User: How does this 68-residue minibinder sit on its target, a bacterial DUF3168 domain-containing protein?

Target: MSYLNSKQACITHLINNLPSGLTTADIAFENRKFDPSGKDLWLAAYFIPASTEMMGKSATDKDEQRGIFQISVFVSLNSEEFDNAQLTAIDELISAFKYNTQMVYNTQTVTTLESTVNTGSESEAWYQRDVSINYLTFSSR

Starting design: SSERMRRLERELRRLRRGFQKAFRPYIALSMYAQAKGSSPRIERRLRRMRRNFQRRAAAFYRVIERMQ

The predicted pose of the binder on its target:
Amino acid sequence: MSYLNSKQACITHLINNLPSGLTTADIAFENRKFDPSGKDLWLAAYFIPASTEMMGKSATDKDEQRGIFQISVFVSLNSEEFDNAQLTAIDELISAFKYNTQMVYNTQTVTTLESTVNTGSESEAWYQRDVSINYLTFSSR
Amino acid sequence: SSERMRRLERELRRLRRGFQKAFRPYIALSMYAQAKGSSPRIERRLRRMRRNFQRRAAAFYRVIERMQ
């Protein structure tokens, strides 16, 4: 239950703070059909839980959960101008997920930590850069 | 920052790079399967890749905890 609400907190925050010009139709969500054909710019979002740490020894104490919310940003290789659009979208995402942002869903709060932008990579059709957002949340035992 | 802390910071950067290197092939195969269709062979490979980068993410956070 806490993992579902934590994932939904991240996804909802992304949907409410999309880069300019994008809609939810431009986001590849995990385990959902998605075809990027014909798009100039699109996103893929991944919720990656990593660790759970006890915050105390009592049954009523919460557990600290850490992980990564990764947003991969793709632009078409067919236009030299899309590198600027990609970096603009990345700047907007970094602002929306800046350090210490509270993302809330169904009483679950997920707090952003440090974000990083990774070196771009090229596939056959797309140039990709990733925004990796570290997060922290607490869950009932 | 102590010399120990500088070593931990270097290890953290190495782990982040390793995580991203492991994650990008997963994205590529996942997008292919989402767009063109999957198979049992593709799904097995995706599960192995996901386990791998989740282990790398956990290793990253273990180093962060040692720094705190």
């Amino acid at each position: 239950m806490s993992y579902l609400n934590s994932k939904q907190a991240c996804i909802t925050h992304l949907i409410n703070n999309l880069p300019s010009g994008l809609t939810t139709a431009d986001i590849a969500f995990e385990n959902r059909k998605f075809d990027p054909s014909g798009k100039d710019l699109w996103l893929a979002a991944y919720f990656i839980p990593a660790s759970t740490e006890m915050m105390g020894k009592s049954a009523t104490d919460k557990d600290e959960q850490r992980g990564i919310f990764q947003i991969s940003v793709f632009v078409s290789l067919n236009s030299e101008e899309f590198d600027n659009a990609q970096l603009t979208a990345i700047d907007e995402l970094i602002s929306a997920f800046k350090y210490n942002t509270q993302m809330v869903y169904n009483t679950q709060t997920v707090t952003t930590l440090e974000s990083t932008v990774n070196t771009g990579s090229e596939s056959e059709a797309w140039y990709q850069r990733d925004v990796s957002i570290n997060y922290l949340t607490f869950s009932s035992r | 920052s102590s010399e120990r802390m500088r070593r931990l910071e270097r290890e953290l950067r190495r782990l982040r790079r390793g995580f991203q290197k492991a994650f990008r092939p997963y994205i590529a195969l996942s997008m292919y399967a989402q767009a063109k269709g999957s198979s049992p062979r593709i799904e097995r490979r995706l599960r192995r890749m996901r386990r791998n980068f989740q282990r790398r993410a956990a290793a990253f956070y273990r180093v962060i905890e040692r720094m705190q």

Expert: It lays two helices across the target's strands and nearby loops. The structures and binding effects described here are inferred by computation, not observed.

On the binder's first helix, Phe19, Phe23, Tyr26 and Ile27 cover a patch formed by target Tyr46, Ile48, Ile68 and Gln70, while binder Met31 reaches target Ala28 and Trp42. The second helix sets Arg50 against target Glu30, Phe53 against target Ile48, and Tyr61 beside target Gly67.

User: What does histidine in place of Gln20 do to the binder?

Expert: This first-helix glutamine hydrogen-bonds to target Gln70, Asn118 and Ser132. The change is predicted to be tolerated, without gain, so the starting design stays. Histidine keeps the bonds to Asn118 and Ser132, which may be enough.

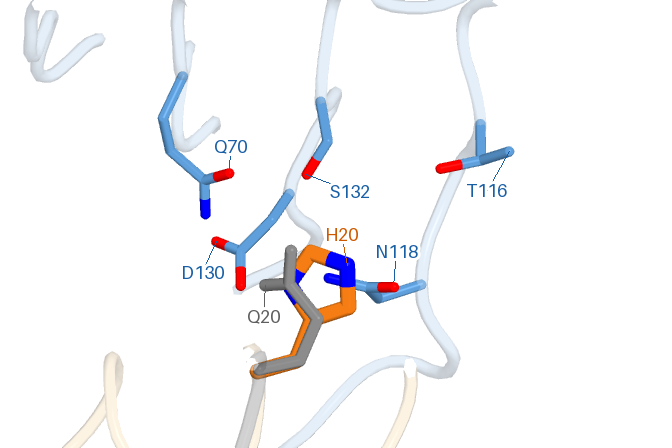
Histidine in place of Gln20 near target Gln70, Asn118 and Ser132, with the old side chain gray, the new one orange and target residues blue. Dashes in these pictures mark polar contacts in a single prediction; only those that persist from model to model count as bonds in the text.

User: What about methionine in place of Ala35, with alanine in place of Gln68?

Expert: Binder Ala35 grazes target Phe34 and Asp35, and the terminal Gln68 grazes target Arg66. Expected affinity is about the same, and neither change is kept. Methionine rests on target Pro36 while the new alanine has no steady partner, suggesting that these edge contacts count for little.

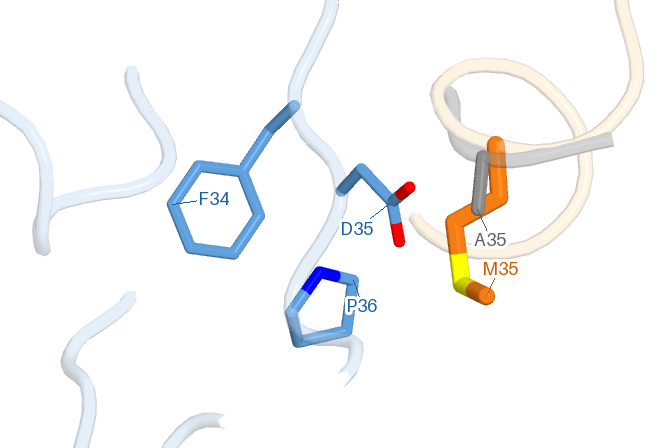
Methionine in place of Ala35, beside target Phe34, Asp35 and Pro36.

User: And tyrosine in place of Gln54?

Expert: From the second helix, this glutamine lightly touches target Ile48 and Pro49. Tyrosine is predicted to destabilize the complex and is dropped. The design has no reliably modelled placement, so its contacts are unknown; the ring may be too bulky here.

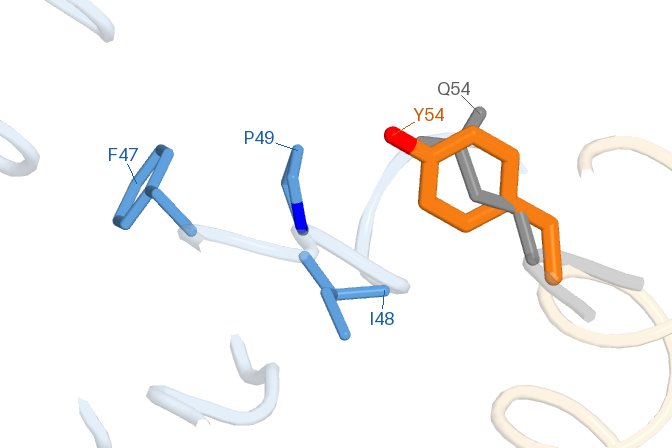
Tyrosine in place of Gln54, with target Phe47, Ile48 and Pro49.

User: Suppose the first helix has tyrosine in place of Phe23 and phenylalanine in place of Arg24?

Expert: Binder Phe23 lies on target Tyr46, Ile48 and Gln70. Binder Arg24 forms a salt bridge with target Asp130, touches Ser121 and bonds to the Thr119 backbone. This design is a poorer predicted binder and is set aside. How it docks is uncertain. Burying a hydroxyl or losing the salt bridge could be costly, but the two effects cannot be separated.

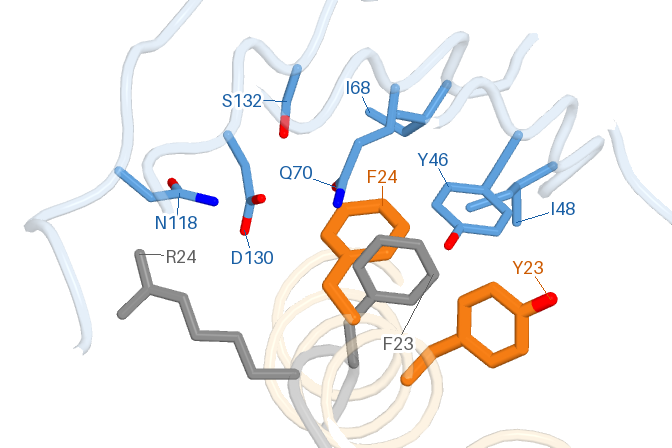
Tyrosine in place of Phe23 and phenylalanine in place of Arg24, near target Tyr46, Ile48, Gln70 and Asp130.

User: How does arginine in place of Tyr61 fare?

Expert: The tyrosine nestles against target Ala50, Arg66, Gly67 and Asn134, hydrogen-bonding to the Gly67 backbone. Arginine is expected to reduce affinity, so tyrosine stays. No dependable arrangement emerges, but a flexible, positive side chain probably replaces the ring poorly, especially beside target Arg66.

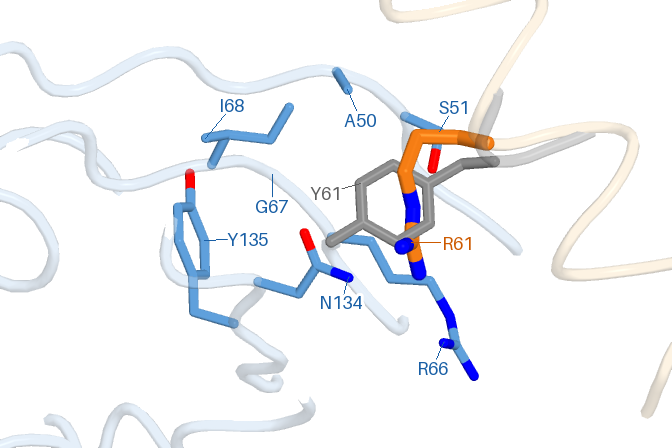
Arginine in place of Tyr61, overlaid on the earlier design's pose, with target Ala50, Arg66, Gly67 and Asn134.

User: What happens with glutamine in place of Phe60?

Expert: This second-helix ring only brushes target Asn134. The change is expected to enhance affinity greatly, giving the best design so far.

Glutamine itself just grazes target Ile68, but contacts shift elsewhere. Binder Arg16 gains a salt bridge to target Glu114, and binder Gln54 meets target Ser51 through packing and a backbone hydrogen bond. Binder Phe19 and Phe53 loosen from target Ile48, as does binder Tyr61 from target Ala50. Removing a bulky, little-used ring may let the helices settle differently.

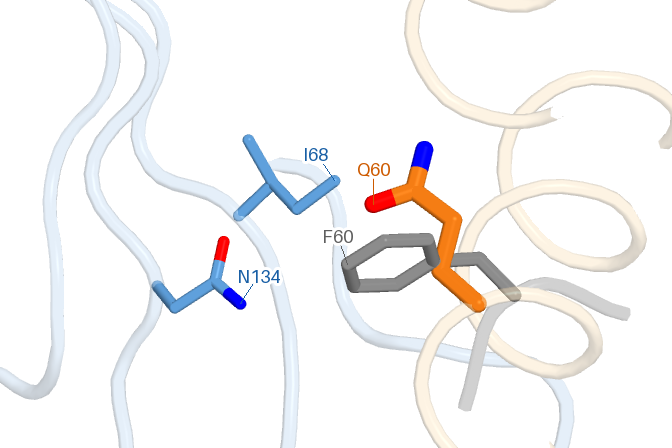
Glutamine in place of Phe60, with target Ile68 and Asn134.

User: Building on that, what about leucine in place of Phe53?

Expert: That phenylalanine now makes only glancing contact with target Ile48. Leucine is predicted to stabilize the complex substantially, and joins Gln60 in the best design so far. It packs against target Ile48, while binder Phe19 gains contact with target Ile48 and Gln70, and binder Phe23 with target Asp130. The smaller hydrophobic side chain seems to fit better and let its neighbors close in.

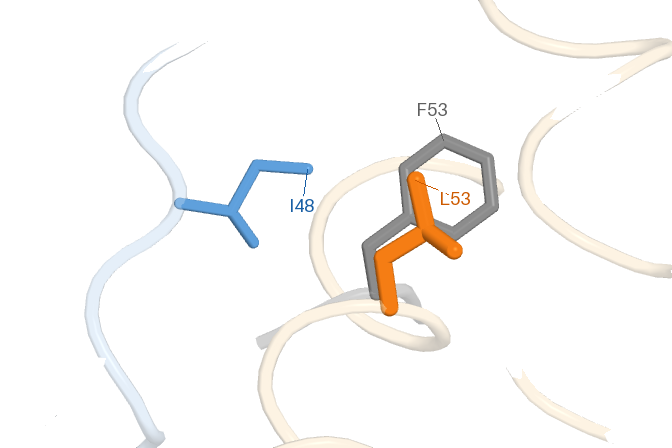
Leucine in place of Phe53, beside target Ile48.

User: And asparagine in place of Phe19, plus lysine in place of Glu65?

Expert: Binder Phe19 covers target Ile48, Ile68 and Gln70, and binder Glu65 sits near the similarly charged target Glu64. Predicted binding hardly moves, and the pair is not adopted. Asparagine only skims target Ile68. Lysine forms a salt bridge with target Glu64 but approaches the positive Arg66, so gains and losses may cancel.

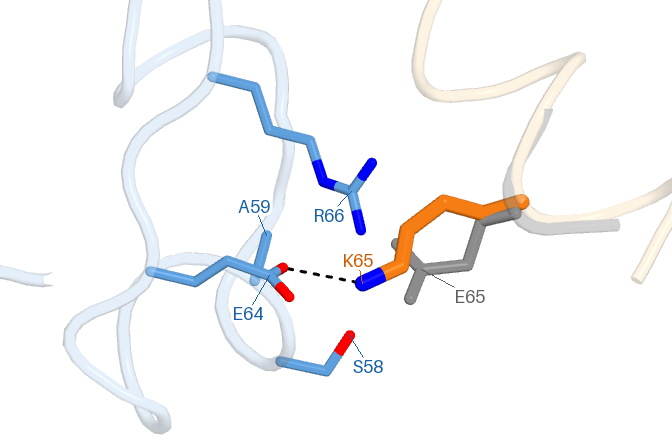
Lysine in place of Glu65, near target Glu64 and Arg66.

User: What comes of glycine in place of Ala58 and methionine in place of Gln60?

Expert: The alanine rests on target Met54, and the glutamine brushes target Ile68 and Asn134. Together the changes are predicted to be neutral, so neither is kept. Glycine grazes target Ala50 and Ser51, while methionine lies against target Ile68. This hints that the earlier gain at binder position 60 owes more to losing the ring than to adding polarity.

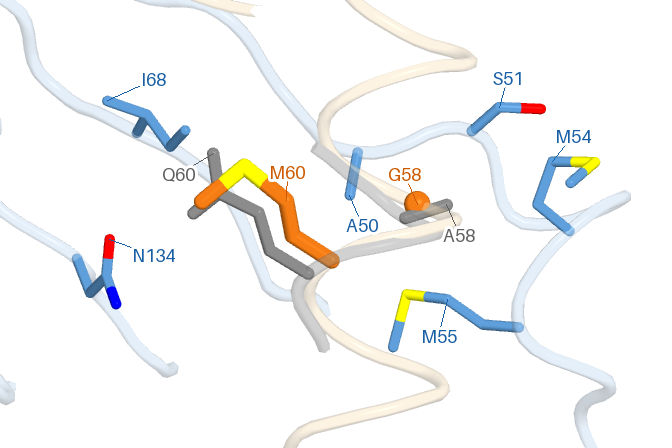
Glycine in place of Ala58 and methionine in place of Gln60, with target Ala50, Ser51, Met54 and Ile68.

User: How about phenylalanine in place of Gln34 with glycine in place of Leu53?

Expert: Binder Gln34 hydrogen-bonds to the target backbone at Asn31 and Arg32, and binder Leu53 sits on target Ile48. The combination is predicted to be damaging and is dropped. The new ring lies along the target loop from Asn31 to Lys33 without those bonds, and glycine scarcely reaches Ile48. Either loss could matter, as could glycine's tendency to weaken helices.

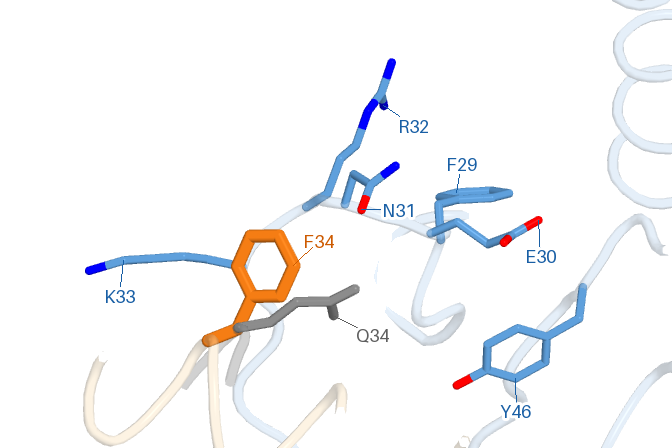
Phenylalanine in place of Gln34, beside target Asn31, Arg32 and Lys33.

User: What does tyrosine in place of Leu12 do?

Expert: This first-helix leucine has no steady target partner. Expected affinity is essentially unchanged, so leucine remains. Tyrosine just reaches target Glu114 and Asn134, probably too lightly to help, and binder Arg16 loses its salt bridge.

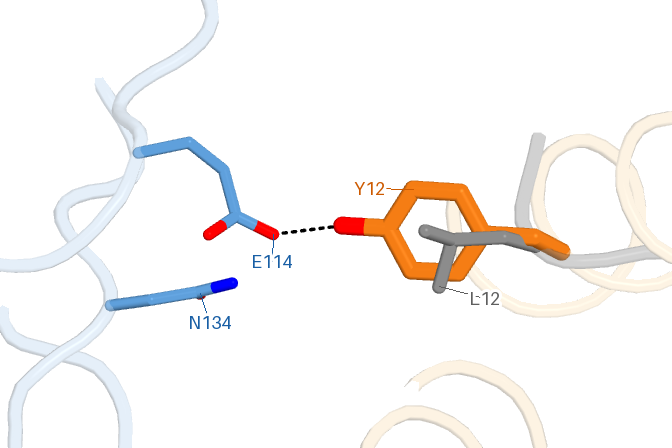
Tyrosine in place of Leu12, near target Glu114 and Asn134.

User: And alanine in place of Arg50, together with glycine in place of Ala57?

Expert: Binder Arg50 makes a salt bridge with target Glu30 and bonds to the target's Phe47 backbone. Binder Ala57 fits against target Ala50 and Ile68. These changes are expected to reduce affinity and are not kept. The new alanine has no lasting contact, glycine barely meets the old partners, and binder Gln54 loses its bonds to target Pro49 and Ser51. Lost contacts or a floppier second helix could be responsible.

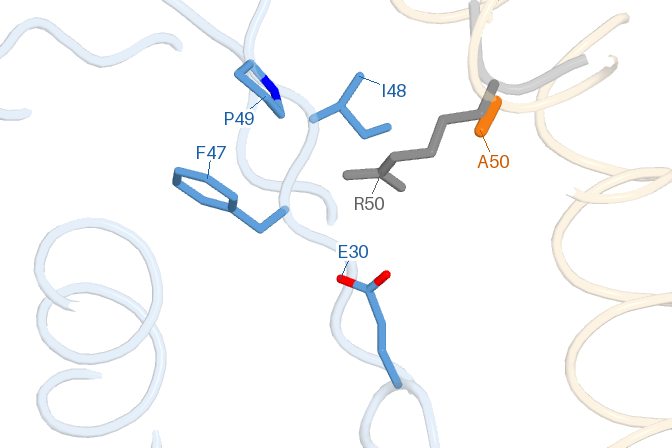
Alanine in place of Arg50, with target Glu30 and Phe47.

User: What about glutamate in place of Arg50, on its own?

Expert: It replaces the same arginine that engages target Glu30 and Phe47. The charge reversal is predicted to be tolerated, though the best design so far stands. Glutamate sits near the negative target Glu30, while binder Ile27 gains packing on target Phe74, and binder Met31 on target Ala28 and Phe34. The salt bridge thus appears dispensable, perhaps because other contacts compensate.

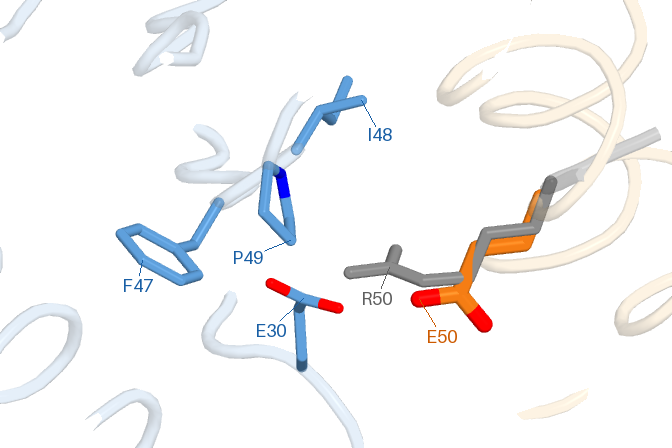
Glutamate in place of Arg50, with target Glu30 and Phe47.

User: Suppose there is methionine in place of Phe23 and histidine in place of Arg50?

Expert: The phenylalanine now contacts target Tyr46, Gln70 and Asp130, and the arginine still holds target Glu30 and Phe47. The pair is predicted to be advantageous, and both enter the best design so far.

Methionine keeps the packing on target Tyr46 and Gln70, and histidine keeps the Phe47 backbone bond. Binder Tyr26 gains a hydrogen bond to target Glu30, and binder Met31 adds contacts with target Ala28 and Phe34. The first helix may seat better, though neither change can take the credit alone.

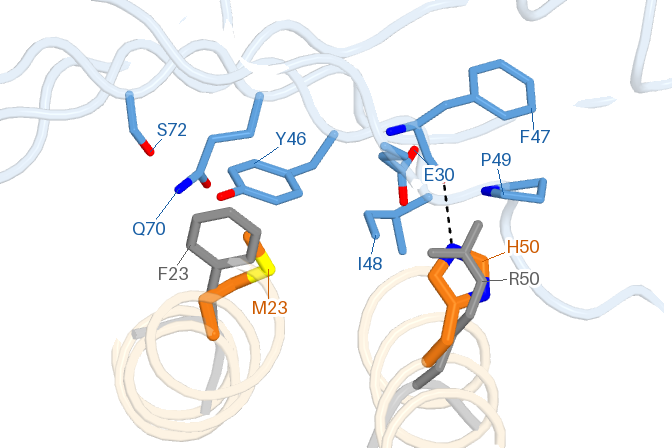
Methionine in place of Phe23 and histidine in place of Arg50, near target Glu30, Tyr46, Phe47 and Gln70.

User: From there, how do tryptophan in place of Leu53 and glutamate in place of Gln54 fare?

Expert: The leucine touches target Ile48, and the glutamine lies on target Pro49 and Ser51. The result is a poorer predicted binder, so both stay as they are. Tryptophan spans target Tyr46 and Ile48, while glutamate keeps the backbone bond to target Ser51 but no longer packs there. The contacts do not clearly explain the decline; excess bulk or the added charge might.

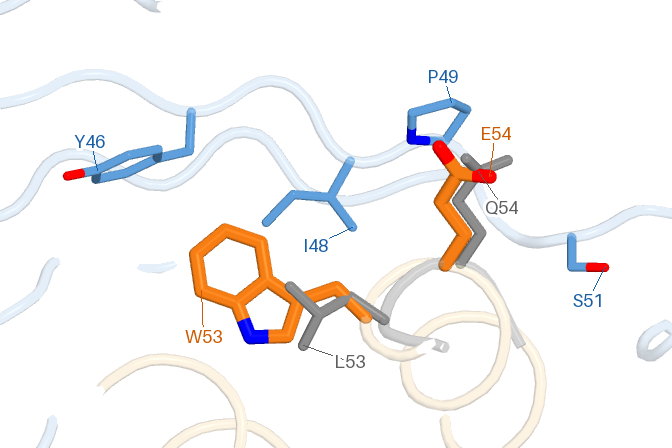
Tryptophan in place of Leu53 and glutamate in place of Gln54, with target Tyr46, Ile48, Pro49 and Ser51.

User: And glutamine in place of Ile27?

Expert: The isoleucine leans on target Tyr46. Predicted affinity stays level, and the change is not carried forward. Glutamine keeps that contact and adds hydrogen bonds to target Ser72 and Gln128, which may only repay the cost of taking its amide out of water.

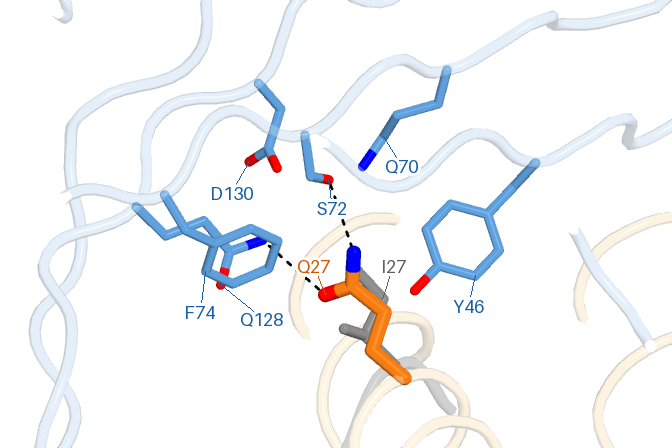
Glutamine in place of Ile27, near target Tyr46, Ser72 and Gln128.

User: What happens with valine in place of Tyr26?

Expert: This tyrosine bonds to target Glu30 and lies against target Tyr46. Valine is predicted to destabilize the complex and is rejected. It makes no steady target contact, probably being too short to reach either partner.

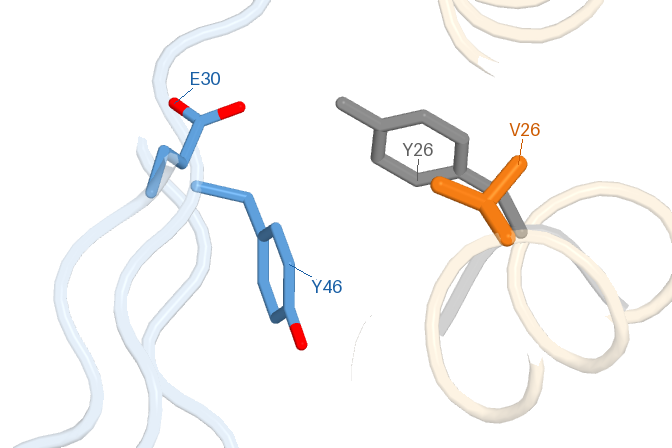
Valine in place of Tyr26, with target Glu30 and Tyr46.

User: How about aspartate in place of Glu43?

Expert: This second-helix glutamate only skims target Asn31. No real shift in affinity is expected, so glutamate stays. The shorter aspartate loses that touch, which apparently contributes little.

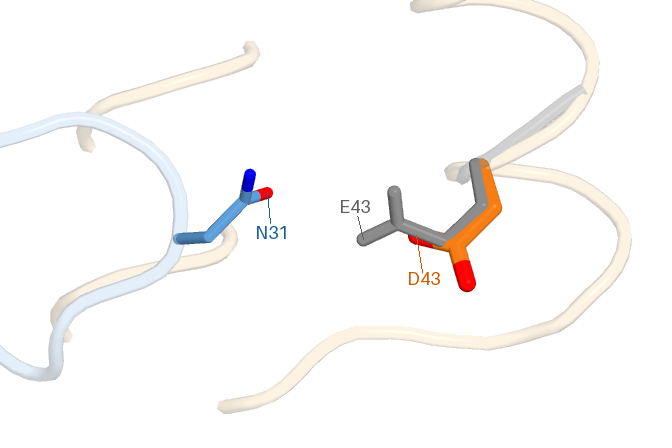
Aspartate in place of Glu43, beside target Asn31.

User: Which design is best overall?

Expert: It is the one with methionine in place of Phe23, histidine in place of Arg50, leucine in place of Phe53 and glutamine in place of Phe60. It is a far better predicted binder than the start, with a confidently modelled interface.

Final design: SSERMRRLERELRRLRRGFQKAMRPYIALSMYAQAKGSSPRIERRLRRMHRNLQRRAAAQYRVIERMQ

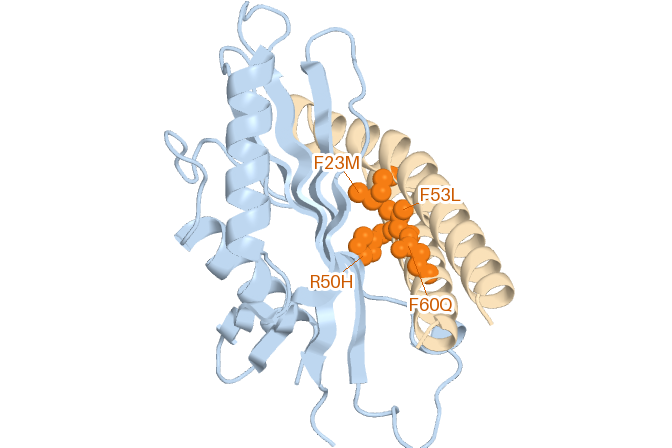
The whole final complex, with the target pale blue, the binder pale orange and side chains that differ from the start as orange spheres.

User: So what does this target want from a binder?

Expert: The predictions favor moderately sized hydrophobic side chains over target Tyr46 and Ile48: leucine at binder position 53, and methionine at 23 when paired with histidine at 50. The largest predicted gains come from replacing lightly engaged phenylalanines at 53 and 60, with flexible glutamine suiting the latter.

They also favor tyrosines at binder positions 26 and 61, each combining packing with hydrogen bonding, and glutamine over tyrosine at 54. Keeping binder Arg24, Gln34 and Ala57 looks prudent, though that evidence comes from paired changes. Binder position 50 needs no positive charge, and 27 accepts isoleucine or glutamine.

The predictions argue against aromatic bulk at binder positions 53, 54 and 60 and, less certainly, glycine at 53 or 57. Extra hydrogen bonds or edge contacts alone bring no reliable gain in expected affinity; how well the two helices fit the target's strands seems to matter more.